# Mutating a minibinder against UPF0235 protein GJ688_01230

Target, the bacterial UPF0235 protein GJ688_01230: MLWVQEVPGGVRFKIRVQPRASKNEVCGLLDDALKVRLTAPPVDGEANGACQAFFAKTLSLPKSQVRLVAGETSRTKTVEVIGVSKEQILKLFDSKQTSSV

Starting minibinder: SRLAEEFEQGLYDDDIFGPMSPRDKIRVIESYARALAGNVTDREQRQLVEALLYVEREEEDPGVRAAMLRAAARLLQ

Computed backbone of the complex, before any changes:
């Protein structure tokens, strides 16, 4: 379902960004992309930087190990993260948010 | 207003806007723009116009792109 590709030293995966959200969060999948809400305004530099910072913080990695490799002017982006495994990225999606009461 | 917030959030939310056909997108955009023209605060107007112009950049359907631009223009009047 989610597109994730292993590369030397890390992974690449697709995200779909929803800007001007109330908080930064992963919120499920859209097709083959990870849905990500970001508080950043809908401006390319702001959204791209917020994306890099969000994943660096979430994965406890230096920001330099997170880069956009495609989609810099698109809401659908390909992110490359060095220093993580495919299993770690899939764990971000498998933390179930199924509880509804 | 809730209608203004609903329109803006819908434009950014691919679960709402993404599945619609081009024809349905045009109808929805025009409907919201007509209902909201003259009925928004200055802040709401700026945020809606910003949202329309932002999503228009990615829109591949020329009719939907045109509807987004027309909606922005209507809101600015």
């Amino acid at each position: 379902m989610l597109w994730v590709q292993e590369v030397p030293g890390g992974v690449r995966f697709k995200i779909r960004v929803q800007p001007r959200a109330s908080k930064n969060e992963v919120c499920g999948l859209l097709d083959d992309a990870l849905k990500v809400r970001l508080t950043a305004p809908p401006v390319d530099g702001e959204a791209n930087g917020a994306c890099q910072a969000f994943f660096a913080k979430t994965l406890s990695l230096p920001k330099s190990q997170v880069r956009l490799v495609a989609g810099e002017t698109s809401r659908t982006k390909t992110v490359e993260v060095i220093g993580v495994s495919k299993e770690q990225i899939l764990k971000l999606f498998d933390s179930k948010q199924t509880s509804s009461v | 207003s809730r209608l203004a917030e609903e329109f803006e959030q819908g434009l950014y939310d691919d679960d709402i806007f993404g599945p619609m056909s081009p024809r349905d997108k045009i109808r929805v955009i025009e409907s919201y723009a007509r209902a909201l023209a003259g009925n928004v605060t200055d802040r709401e107007q700026r945020q809606l116009v910003e949202a329309l112009l932002y999503v228009e950049r990615e829109e591949e359907d020329p009719g939907v792109r045109a509807a987004m631009l027309r909606a922005a223009a209507r809101l600015l009047q």

All structures and effects here are computed, not measured: each complex is predicted, then scored at its interface.

## Step 1: Y12Q, Y54D and R57N

Together, Y12Q, Y54D and R57N are predicted to be deleterious. In the starting design, binder Y12 and Y54 both rest against target P19 and P42 and contact target R75, while binder R57 forms a salt bridge with target D44. The variant cannot be placed reliably on the target. Taking aromatic rings away from the prolines is a plausible cause, but the mutations are not tested separately. The starting design remains the baseline.

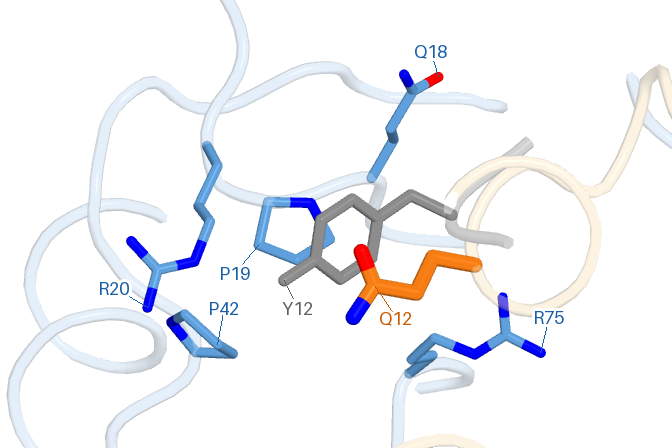
Y12Q near target Q18, P19, R20, P42 and R75, with the old side chain gray, the new one orange and target residues blue. Each close-up shows one of several predicted models, with close polar atoms joined by dashes; only those that persist from model to model count as bonds in the text.

## Step 2: Q47Y, E50W and Y54F

The combination of Q47Y, E50W and Y54F is inferior by the score. On the baseline's helix 3, Q47 grazes target R20, E50 pairs with that arginine and touches target P42, and Y54 lies against target P19, P42 and R75. No dependable binding arrangement emerges for the variant. Tryptophan may be too bulky here, though the lost charge or either other mutation could also matter.

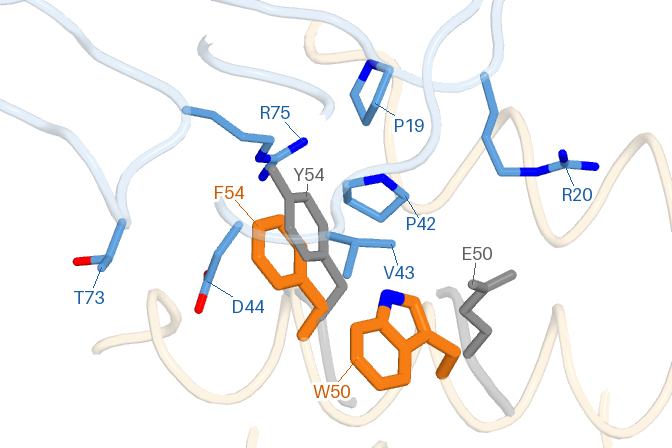
Y54F and E50W with target P19, R20, P42, V43 and R75.

## Step 3: L11S

L11S is predicted to be deleterious. Binder L11, in helix 1, only brushes target R75, yet the serine variant's placement becomes uncertain. So light a contact hardly explains this. Leucine favors helices and packs well, so it may support the binder's own fold.

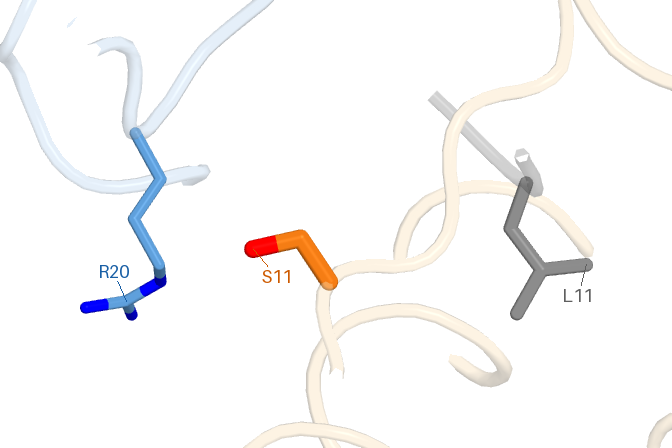
L11S laid onto the earlier design's pose, with target R20.

## Step 4: Q47Y, E50L and Y54M

Q47Y, E50L and Y54M together are predicted to be beneficial, and they are carried into the new baseline. Binder Y47 now lies against target R20 and P41. Binder L50 gives up the salt bridge to target R20 but contacts target P42 and V43, while binder M54 keeps target P42 and R75 and loses P19.

Helix 1 gains contacts too: binder E8 packs against target R20, binder Q9 hydrogen-bonds to that residue's backbone, and binder Y12 packs against target R75. Meanwhile, binder R57 loses its salt bridge to target D44, and binder E58 loses hydrogen bonds to target S74 and the R75 backbone. Flexible nonpolar side chains probably suit the target's P41–V43 loop, but the credit belongs to the whole set.

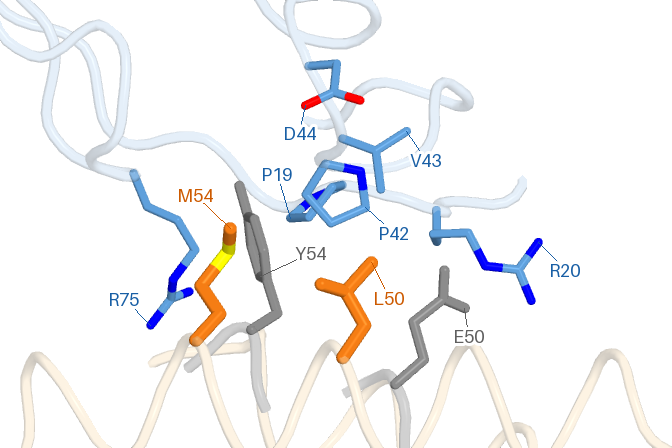
Y54M and E50L with target P19, R20, P42, V43 and R75.

## Step 5: Q9Y, D14N and M54Y

Combining Q9Y, D14N and M54Y gives a design that is far inferior by the score. In the baseline, binder Q9 bonds to the target R20 backbone, binder D14 pairs with target R16 and touches L30, and binder M54 meets target P42 and R75. The variant has no trustworthy docked position. Losing the aspartate's charge or crowding position 9 could be responsible; the return to tyrosine at 54 cannot be judged separately.

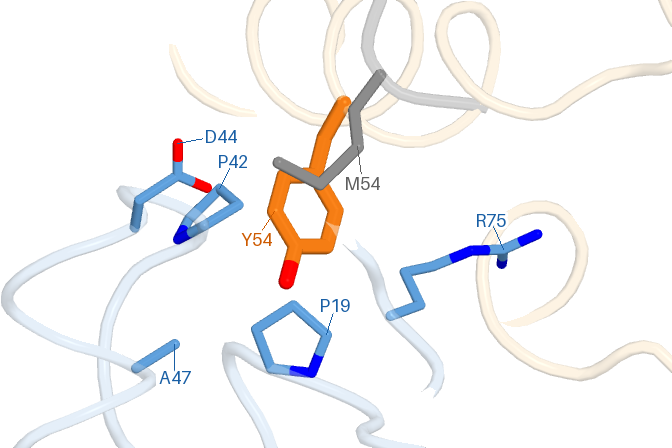
M54Y with target P19, P42, D44, A47 and R75.

## Step 6: D13E

D13E is predicted to be deleterious. From the loop after helix 1, binder D13 touches target Q18 and forms a salt bridge with target K35, whereas glutamate holds no lasting contact. Binder D14 switches from target R16 to K35, binder D15 loses target K35, and binder L50 loses target P42. The charge is unchanged, so the extra length seems to upset the loop's pairing pattern.

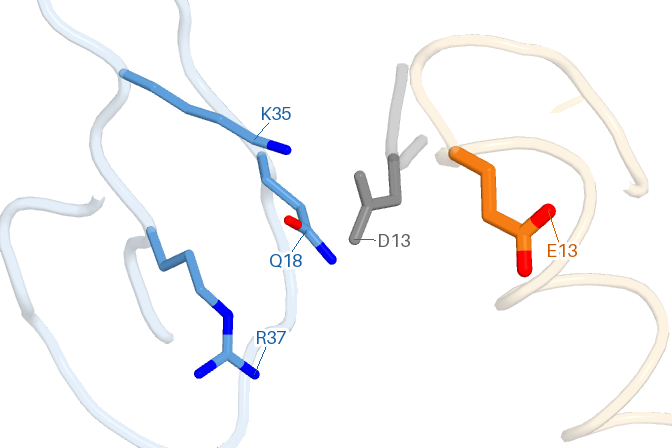
D13E with target Q18, K35 and R37.

## Step 7: A72V

A72V is superior by the score and joins the baseline. Neither alanine nor valine at this helix 4 position keeps contact with the target, so the interface offers no direct explanation. Better packing within the binder is one possibility.

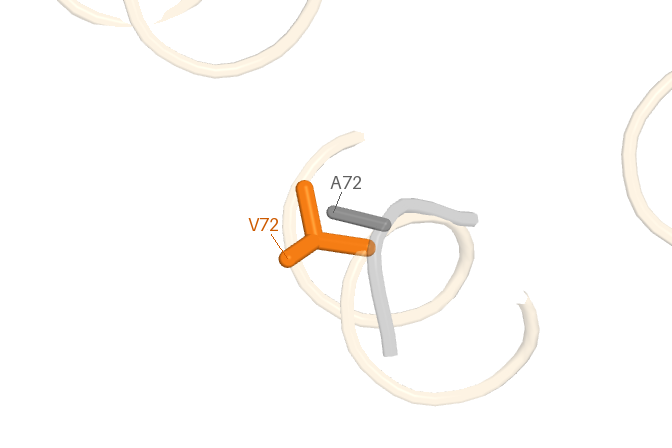
A72V, with no target residue close enough to be drawn.

## Step 8: Y47I

Y47I is predicted to be strongly deleterious. Both side chains pack against target R20, and binder D13 even gains a salt bridge with target R37, so the contact pattern does not account for the drop. A flat aromatic ring may cover an arginine better than branched isoleucine can.

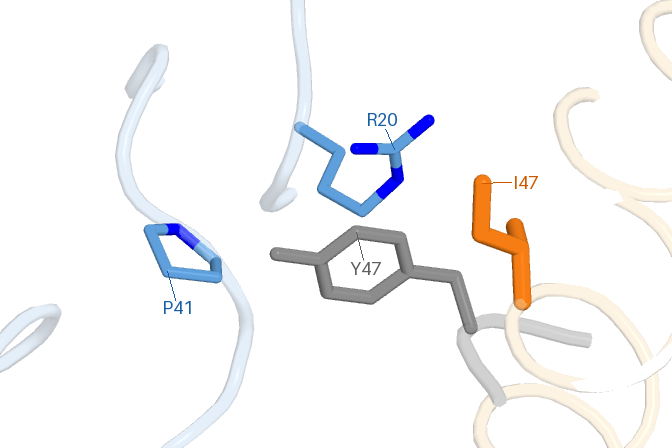
Y47I with target R20 and P41.

## Step 9: Q9W

By the score, Q9W is inferior to the baseline. Binder Q9, in helix 1, hydrogen-bonds to target Q18 and the backbone of target R20, while tryptophan only skims those residues. The site appears to favor a well-placed amide, which can both donate and accept hydrogen bonds, over a large ring.

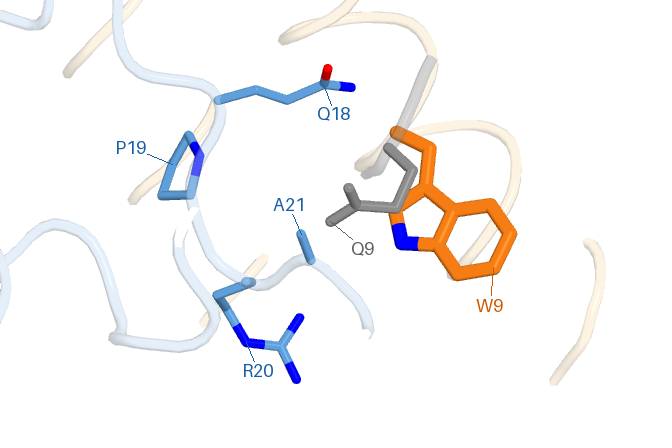
Q9W with target Q18, P19, R20 and A21.

## Step 10: E58T

The prediction for E58T is strongly deleterious. Binder E58 reaches from helix 3 to form salt bridges with target R16 and R75, also packing against the latter. Threonine keeps no stable contact. Short and uncharged, it presumably can neither reach these arginines nor offset their positive charge.

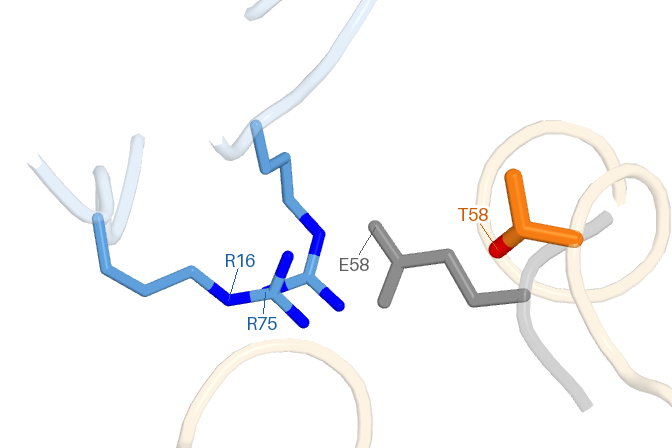
E58T with target R16 and R75.

## Step 11: E8S

E8S comes out inferior by the score. Binder E8, in helix 1, lies along target R20 and forms a salt bridge with it. Serine scarcely reaches the arginine, which suggests that glutamate's length and charge are useful here.

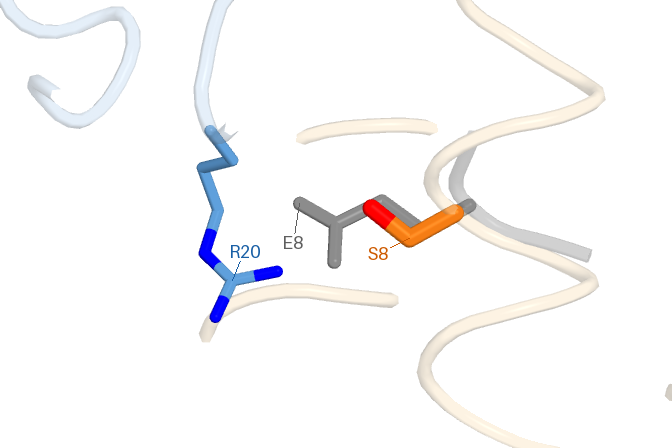
E8S with target R20.

## Step 12: E8V

E8V is predicted to be strongly deleterious. Like serine, valine makes only glancing contact with target R20, and now binder Q9 also loses its bond to that residue's backbone. Binder E5 picks up a salt bridge with target R20 and binder Y12 gains contact with target P42, but these do not compensate. Valine's β-branching may disturb the helix locally, which could explain why it costs more than serine.

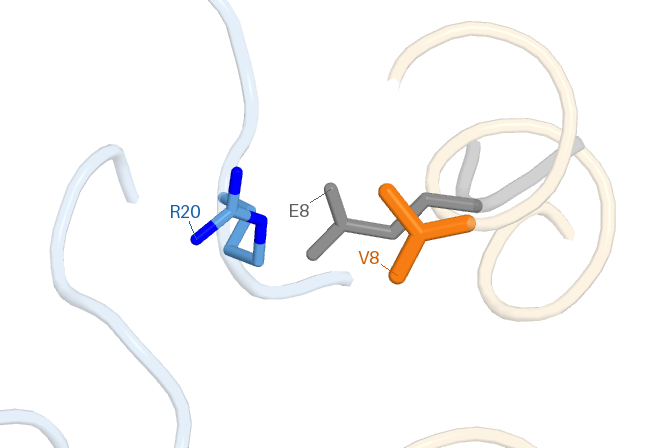
E8V with target R20.

## Step 13: L11P

L11P is far inferior by the score. The leucine's marginal contact with target R75 gives way to a complex that cannot be modelled with confidence. Proline lacks the backbone NH needed for helical hydrogen bonding, so it probably distorts helix 1, which presents binder E8, Q9 and Y12. Like L11S, this fits a structural role for the leucine.

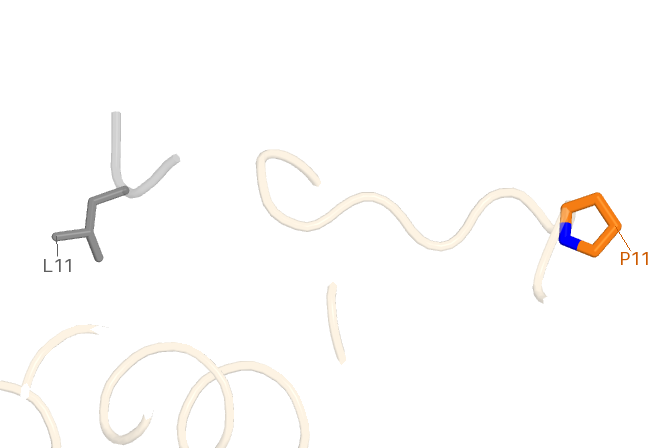
L11P laid onto the earlier design's pose, with no target residue close enough to be drawn.

## Step 14: D14W

D14W is predicted to be highly deleterious. Binder D14 sits against target R16 and L30 and forms a salt bridge with the arginine. Tryptophan finds no consistent partner, despite the nearby leucine. A compact acid seems to suit this loop position much better than hydrophobic bulk.

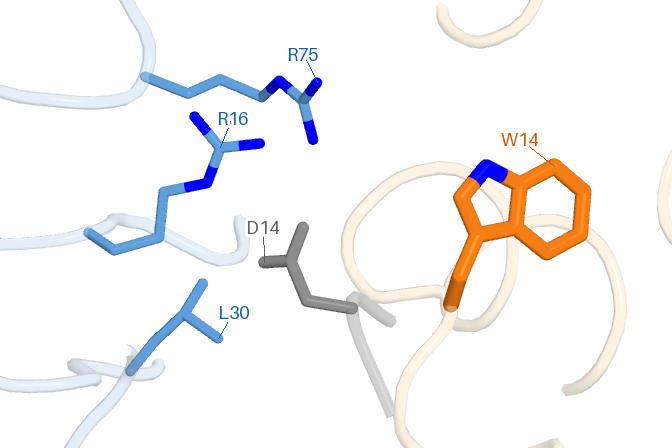
D14W with target R16, L30 and R75.

## Step 15: Y12V

With Y12V, the design is far inferior by the score. Valine keeps the contact with target P19 and the hydrogen bond from its own backbone to target R75, but loses the tyrosine's packing against that arginine. Binder R57 regains its salt bridge to target D44, and binder E58 its bond to the target R75 backbone, without rescuing the design. The ring's ability to span proline and arginine is likely what matters.

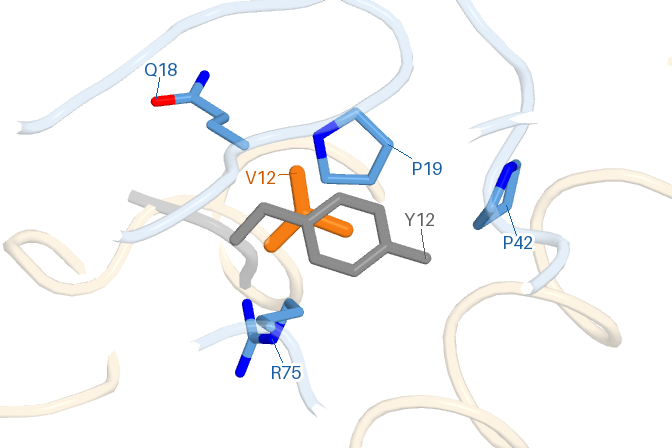
Y12V with target Q18, P19, P42 and R75.

## Step 16: E5Y

E5Y is predicted to be beneficial and is carried forward. Binder E5, in helix 1, has no persistent target contact in the baseline, whereas tyrosine hydrogen-bonds to the backbone of target R20. Its longer reach appears to put an idle position to use.

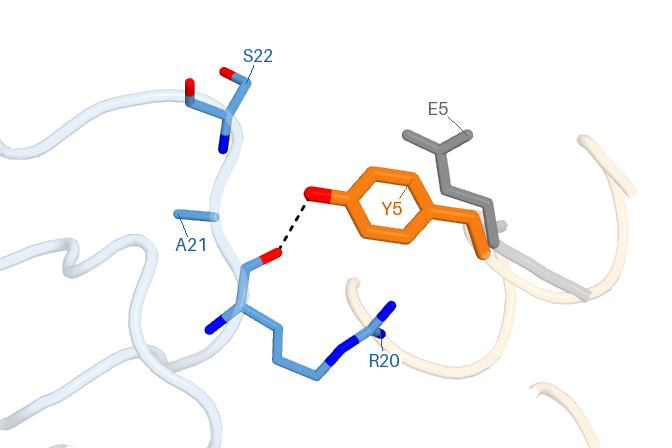
E5Y with target R20, A21 and S22.

## The resulting design: E5Y, Q47Y, E50L, Y54M and A72V

The best design combines the mutations from steps 4, 7 and 16. It is far superior to the starting design by the score, and its interface is predicted with confidence.

Final sequence: SRLAYEFEQGLYDDDIFGPMSPRDKIRVIESYARALAGNVTDREQRYLVLALLMVEREEEDPGVRAAMLRAVARLLQ

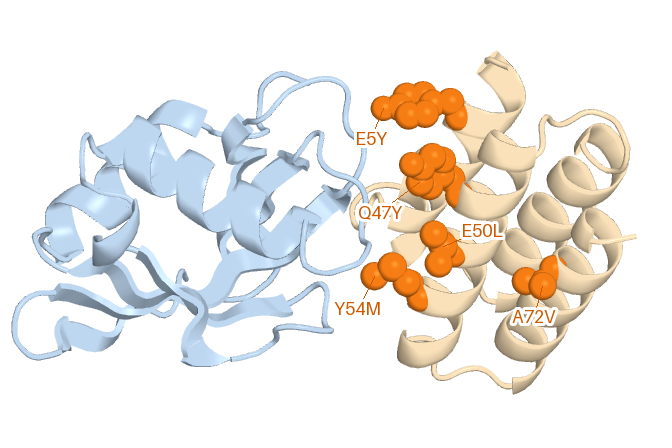
The whole final complex, with the target pale blue, the binder pale orange and side chains that differ from the start as orange spheres.

## What this target wants from a binder

The predictions favor acids of suitable length facing the target's basic residues. In the final model, binder D14 and E58 both pair with target R16 and R75, binder E8 with target R20, and binder D15 with target K35.

They also favor tyrosines against the target's prolines and arginines: binder Y12 on target P19 and R75, and binder Y47 on target R20 and P41. Binder M54 adds flexible packing against target P42 and R75. Its benefit is seen only together with binder Y47 and L50, and L50 has no steady contact in the final model.

Hydrogen bonds complete the predicted interface. Binder Q9 engages target Q18 and the backbone of target P19 and R20, and binder Y5 reaches the same R20 backbone. Binder R43 sits close to the like charge of target R20, a possible liability that no step tests.

The predictions disfavor removing the acids at binder positions 8, 14 and 58, lengthening binder D13, putting a bulky ring at position 9, or replacing binder Y12 or Y47 with a β-branched residue. Positions with little or no target contact count too: the score favors leucine over serine or proline at binder position 11, and valine over alanine at 72, perhaps because they support the fold.